# Nanobody substitutions against an aspartate/homoserine dehydrogenase domain

The target is an aspartate/homoserine dehydrogenase NAD-binding domain-containing protein from Gammaproteobacteria.

Target sequence: MADDTVNGDIRVALVGLGEIGELFAEMLLEQTQVKNAPVKIVAVADRHLDSPIALGFAQNNIPVFEDALDLVDLGDKVDIIFNLTENPSVDVSMNLRLMKNKNRHTVIVPVMVAKLLQVFFAD

Starting nanobody, numbered sequentially along the chain: QVKLEESGGGSVQAGGSLRLSCAASGHIPNIRVMGWFRQVPGKEREGVARIYVKSNFKWYADSVRDRFTISQDNAKNTVYLQMNSLKLEDTAIYYCTLSRRKGARSWETVDVWGQGTQVTVSS

Predicted structure:
């Protein structure tokens, strides 16, 4: 079972695959697919399911949802959800759903933290 | 400045195959994405395939994803497009494209376009 075997891997999900999200996803994919970092992208959400990056995730067997709340509803199988949109209502909605689900494990990370990480990991 | 040199275009009967090549030369800064667009005269250019060069993550347009394969040789800054099971509707000018990372706060789509190579599929 993939979920049982990822005890050492950090399971992340991404919300928003616009310009910021695509660049962040590229950085993360380099870490996971080339540098073998113990991180796994388990799902993504984006309103544009037919964008090139969204189709790329689907073609690589990573689920793509239209609604960010579907990521929250994955439960404690997701450690970190990066909100890569600049829409604060997405943060609010996801945090409210975490509270409703009584999920105290999953962390919602706002876009400014993702931007900071990109600064430190830019080559 | 970066220059893209395409090769491998030409004429082929439906059901046949072609392989396009594109080599990036000149001052080659932080190459982020290489790929292919195509254009039928009188219509807008459309994306065909992308490869994120550092992660080897790939995307294909839905119309080609089971017939075309993008690949790269990082040592030569070269990408390839293997086009199998070609159809009449694949007739177009194919453009190699390149995007660079310009910094953490600068996002872009395409920085450099090749001159294009004609692909003609006949019955």
């Amino acid at each position: 079972m993939a979920d049982d075997t990822v005890n050492g891997d950090i399971r992340v999900a991404l919300v928003g695959l616009g310009e910021i999200g695509e660049l962040f996803a590229e950085m993360l994919l380099e870490q996971t697919q080339v540098k073998n970092a113990p991180v796994k992208i388990v799902a993504v959400a984006d309103r544009h399911l037919d964008s090139p990056i969204a189709l790329g995730f689907a073609q690589n067997n990573i689920p793509v949802f239209e609604d960010a709340l579907d990521l929250v509803d994955l439960g404690d199988k997701v450690d970190i959800i990066f909100n890569l949109t600049e829409n604060p209502s997405v943060d609010v909605s996801m945090n409210l759903r975490l509270m409703k689900n009584k999920n105290r494990h999953t962390v919602i990370v706002p876009v400014m933290v993702a931007k900071l990480l990109q600064v430190f990991f830019a080559d | 400045q970066v220059k893209l040199e395409e090769s491998g275009g030409g004429s082929v009967q439906a059901g046949g195959s072609l392989r396009l090549s594109c080599a990036a030369s000149g001052h080659i800064p932080n190459i982020r994405v290489m790929g292919w667009f195509r254009q039928v005269p009188g219509k807008e250019r459309e994306g065909v395939a992308r490869i994120y060069v550092k992660s080897n993550f790939k995307w294909y347009a839905d119309s080609v994803r089971d017939r075309f394969t993008i690949s790269q040789d990082n040592a030569k800054n070269t990408v390839y497009l293997q086009m199998n099971s070609l159809k009449l509707e694949d007739t177009a000018i194919y453009y190699c494209t390149l995007s660079r990372r310009k910094g953490a706060r600068s996002w872009e789509t395409v920085d450099v376009w090749g001159q294009g190579t004609q692909v003609t599929v006949s019955s």

All structures and outcomes here are computed predictions, not experimental measurements.

## N30F and W107M

Problem. Neither N30 in the nanobody's CDR1 nor W107 in CDR3 steadily touches the target. What happens when they become phenylalanine and methionine?

Solution. Predicted affinity falls sharply, and the parent sequence stays. No reliable pose emerges, and the old contacts explain neither the loss nor which substitution causes it.

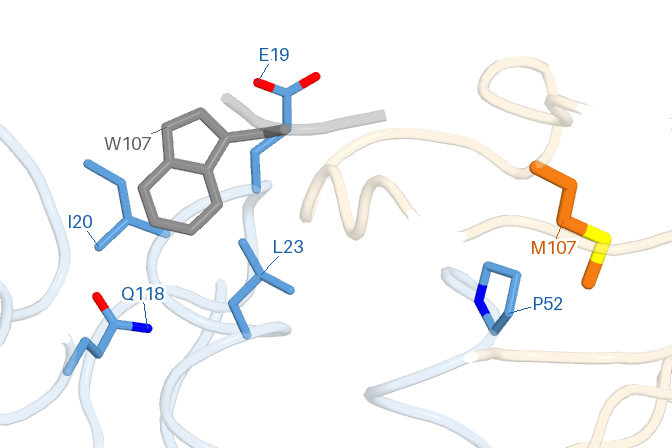
W107M near target E19, L23 and P52, with the variant laid onto the earlier pose (old side chain gray, new orange, target residues blue). Throughout, dashed lines are the polar contacts of just the one model drawn; a bond that most other predictions lack is treated as absent in the text.

## R50K and S55T

Problem. In CDR2, R50 forms a salt bridge with target E22, and S55 rests against target L29 and E30. Can lysine and threonine stand in?

Solution. The variant is predicted to bind far worse and is dropped. Its placement is uncertain. Lysine's shorter reach or threonine's extra methyl could be responsible.

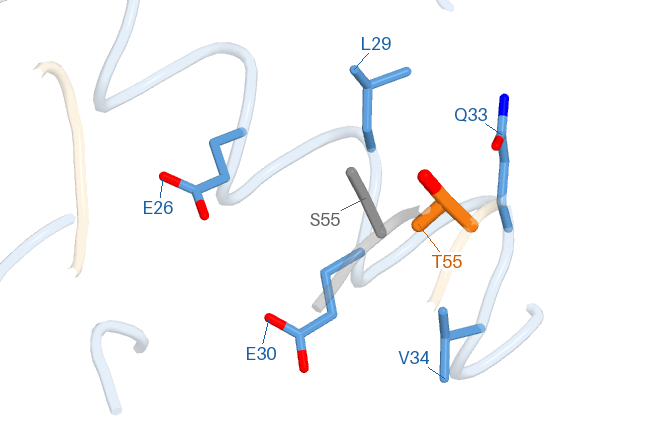
S55T beside target E26, L29 and E30.

## R32K and A104M

Problem. R32 in CDR1 makes salt bridges with target E22 and E26, while A104 in CDR3 has no stable contact. How do lysine and methionine fare?

Solution. Binding is predicted to be much weaker, so the parent sequence stands. With no trustworthy pose, neither substitution can be singled out.

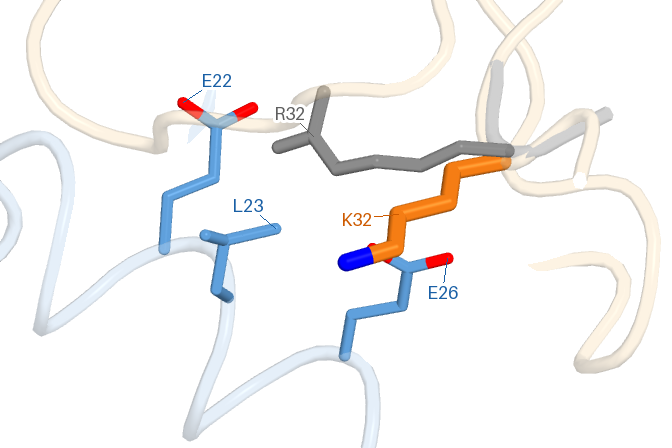
R32K near target E22, L23 and E26, with the variant laid onto the earlier pose.

## A104W

Problem. A104 has no regular partner on the target. What does a large aromatic side chain do here?

Solution. Predicted affinity hardly moves, and alanine stays. The tryptophan reaches target K115 and Q118, apparently for no net gain.

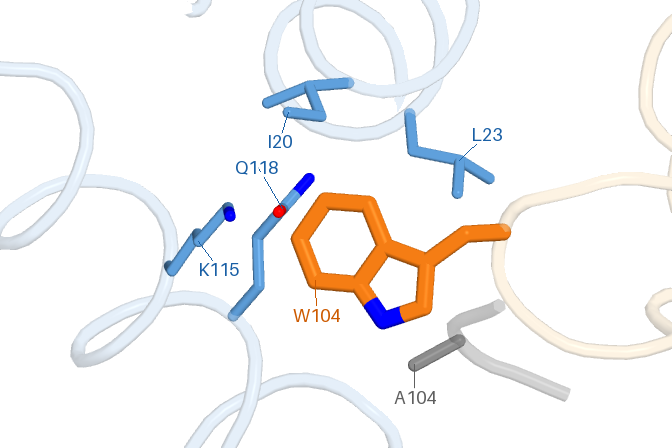
A104W near target K115 and Q118, with the old binder laid onto the new pose.

## R32G

Problem. R32 pairs with target E22 and E26 and also lies against E26. What follows from removing its side chain?

Solution. The variant is predicted to bind more tightly and becomes the parent sequence. G32 makes no steady contact, nanobody R101 now meets target L23, and nanobody K54 loses its salt bridge to target D123. Glycine's small size or flexibility may let the loops settle better, outweighing the lost charge pairs.

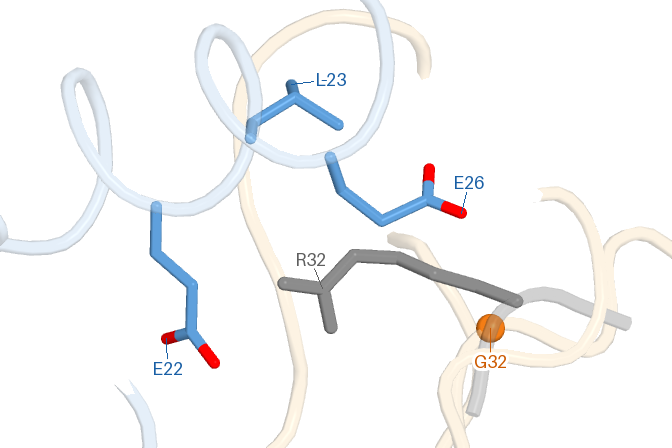
R32G beside target E22, L23 and E26.

## S55V

Problem. S55 now hydrogen-bonds to target E26 through both backbone and side chain, and touches L29 and E30. How does valine compare?

Solution. Predicted affinity falls, so serine is retained. Valine keeps the L29 and E30 contacts but loses both hydrogen bonds, the likely cost. Elsewhere, contacts shift both ways, and a new salt bridge from nanobody K54 to target E30 does not compensate.

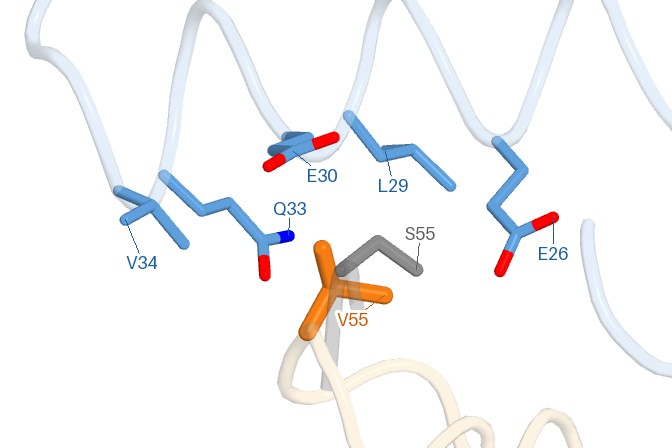
S55V beside target E26, L29 and E30.

## W107F

Problem. In the current parent sequence, W107 lies against target E22, L23 and E26. Does a smaller ring change anything?

Solution. The variant is predicted to bind about as well and is not adopted. F107 has no persistent contact, which suggests that the tryptophan's packing contributes little.

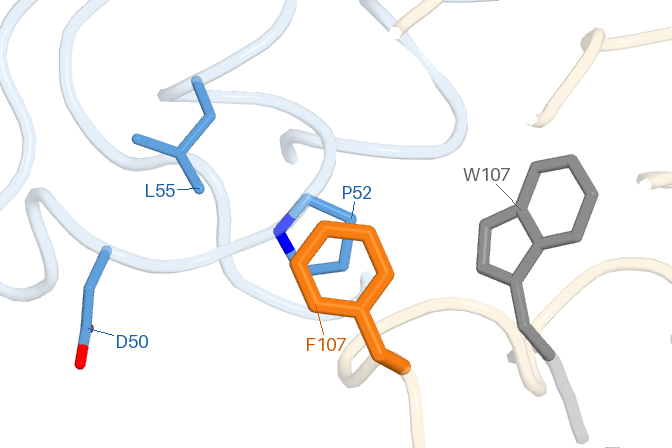
W107F near target D50, P52 and L55, with the old binder laid onto the new pose.

## K54R and W107F

Problem. K54 in CDR2 only grazes target E26, E30 and V34, while W107 sits against E22, L23 and E26. What do arginine and phenylalanine do together?

Solution. Predicted affinity rises, and both substitutions enter the parent sequence. R54 lies along target E30 and forms a salt bridge with it, F107 keeps the tryptophan's partners, and nanobody S106 gains contact with target E19. Since W107F alone is neutral, the gain probably comes from arginine, whose broad charged tip suits a carboxylate, though K54R is not tested alone.

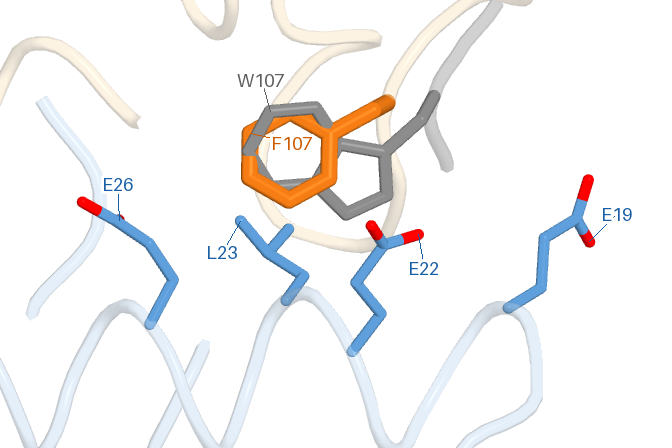
W107F beside target E19, E22, L23 and E26.

## S55V and T109R

Problem. S55 hydrogen-bonds to target E26 and nestles against L29 and E30, while T109 in CDR3 has no lasting contact. What is the effect of valine and arginine here?

Solution. This pair is predicted to bind more weakly and is set aside. V55 touches target L29, E30 and Q33 but loses the E26 hydrogen bonds, and R109 finds no partner. The result echoes S55V alone, making valine the likelier cause.

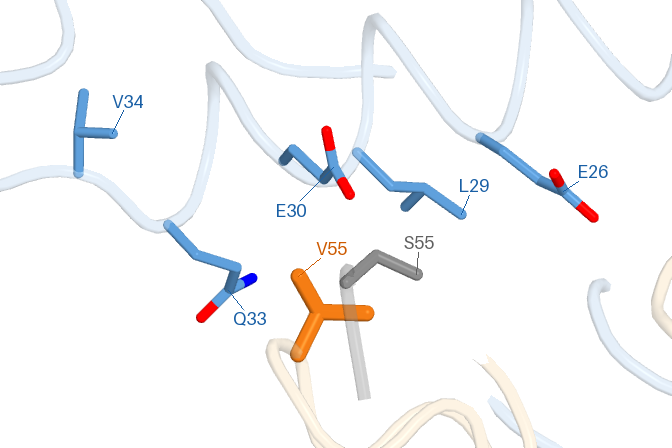
S55V among target E26, L29, E30 and Q33.

## Y52K

Problem. Y52 in CDR2 hydrogen-bonds to target E22 and contacts E22, E26 and I53. What comes of trading its ring for a positive charge?

Solution. The variant is predicted to bind better and takes over as the parent sequence. K52 forms a salt bridge with target E22, which also gains hydrogen bonds from the nanobody's R105 backbone and S106. S106 leaves target E19, and F107 moves from target E22 and L23 to P52. The slimmer, charged lysine probably complements E22 while leaving room for CDR3.

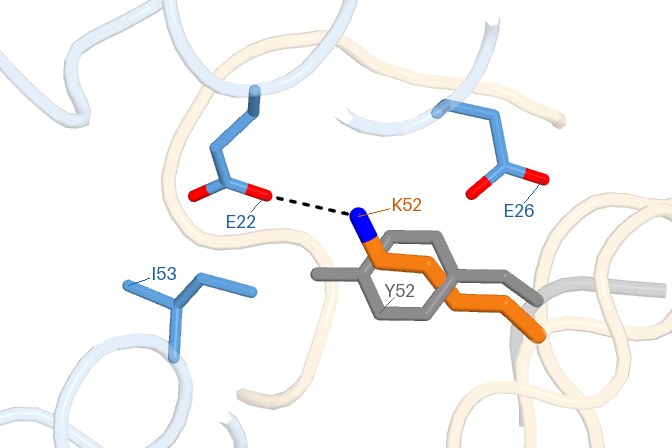
Y52K near target E22, E26 and I53.

## A104V

Problem. A104 now sits against target E19. How does the slightly larger valine fare?

Solution. Predicted affinity drops steeply, and the parent sequence is unchanged. V104 still touches E19, so the contacts do not explain the loss. Extra bulk may disturb the loop in its present position.

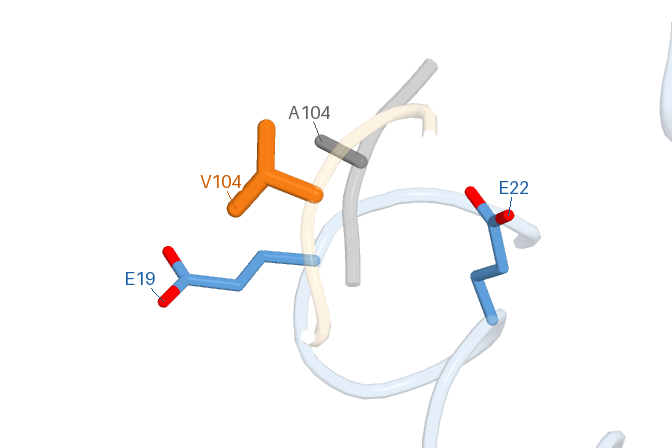
A104V beside target E19 and E22.

## A104R

Problem. A104's neighbor on the target, E19, is acidic. What happens with arginine in place of alanine?

Solution. The variant is predicted to bind far more weakly and is discarded. R104 touches E19 without forming a salt bridge, although nanobody R101 gains one with target D123. As with valine, space may be the limit. Tryptophan's earlier tolerance comes from a parent sequence in which position 104 had no steady contact.

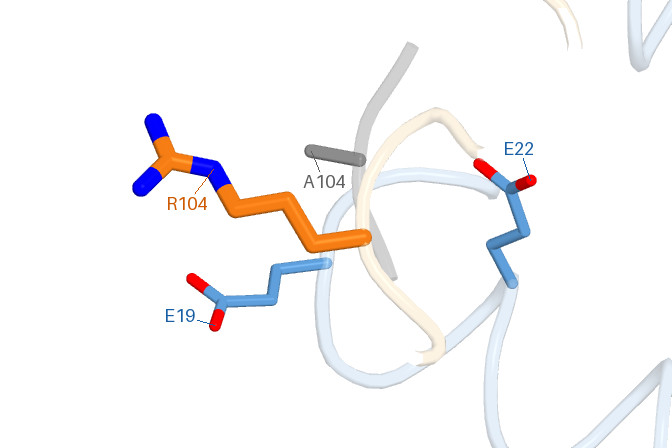
A104R beside target E19 and E22.

## R54N

Problem. R54 forms salt bridges with target E30 and D123. Can a short, neutral asparagine take its place?

Solution. Much worse binding is predicted, so arginine remains. The variant has no dependable pose. Asparagine lacks both charge and reach, which probably costs an anchor on this acidic patch.

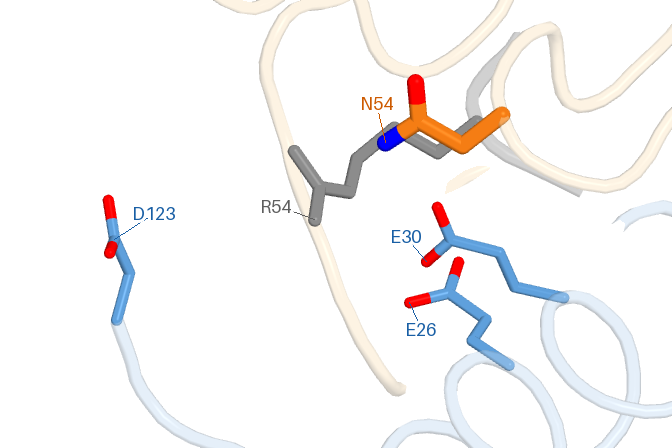
R54N near target E26, E30 and D123.

## R101N

Problem. R101 in CDR3 leans on target E26 without a salt bridge. What does asparagine do at this position?

Solution. The variant is predicted to bind more tightly and becomes the parent sequence. N101 has no steady target contact, so no new interaction explains the gain. Removing a long, unpaired arginine may relieve crowding near E26.

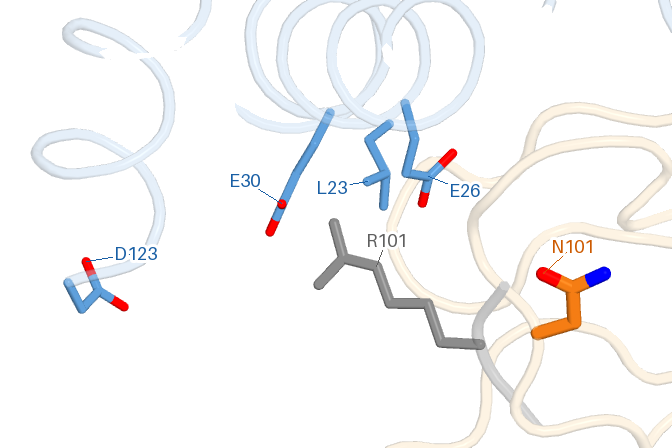
R101N near target L23, E26, E30 and D123.

## S55D

Problem. S55 keeps its hydrogen bonds to target E26 and its contacts with L29 and E30. How does aspartate, another polar residue, compare?

Solution. Predicted affinity falls a long way, and serine stays. No convincing pose is found. Aspartate probably cannot replace serine as a hydrogen-bond donor, and would put negative charge beside E26 and E30.

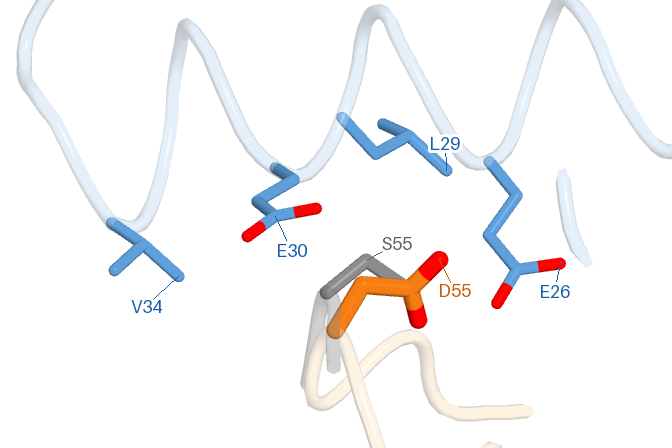
S55D beside target E26, L29 and E30.

## The final design

The best design carries R32G, Y52K, K54R, R101N and W107F. It is predicted to bind far better than the starting nanobody, with a confidently modelled interface.

Final sequence: QVKLEESGGGSVQAGGSLRLSCAASGHIPNIGVMGWFRQVPGKEREGVARIKVRSNFKWYADSVRDRFTISQDNAKNTVYLQMNSLKLEDTAIYYCTLSRNKGARSFETVDVWGQGTQVTVSS

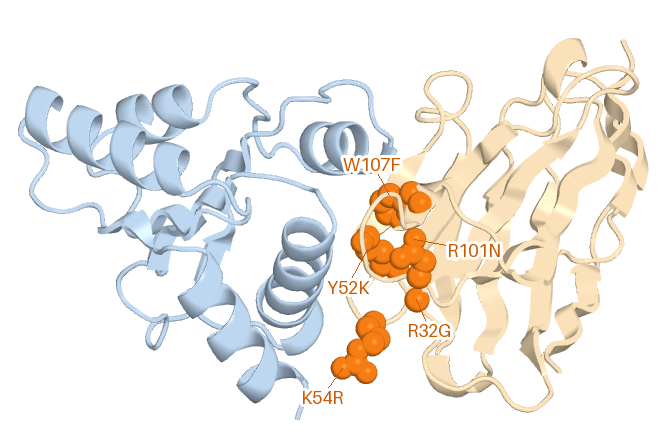
The final complex, with the target pale blue, the binder pale orange and side chains that differ from the start as orange spheres.

## What this target wants from a binder

The predictions favor precisely placed positive charges and hydrogen-bond donors along the target's acidic helix. Nanobody K52 pairs with target E22, R54 pairs with E30, and the small hydroxyl of S55 serves E26. CDR3 adds hydrogen bonds to E22 through S106 and the R105 backbone, while a small alanine at 104 fits against target G18 and E19.

Aromatic side chains cover the neighboring surface. Nanobody F57 contacts target L29, I53, G56, F57 and N60; nanobody W59 covers target P52, L55 and G56; and F107 meets target P52 and I53. Framework residues Y60 and R65 engage target Q59. Nanobody positions 57, 59, 60 and 65 are never varied, so their importance is inferred from contacts alone.

The predictions disfavor valine or aspartate at 55, asparagine at 54, and valine or arginine at 104 once it sits against target E19. They also argue against positive charge for its own sake: despite the acidic surface, glycine at 32 and asparagine at 101 are both predicted to bind better than arginine.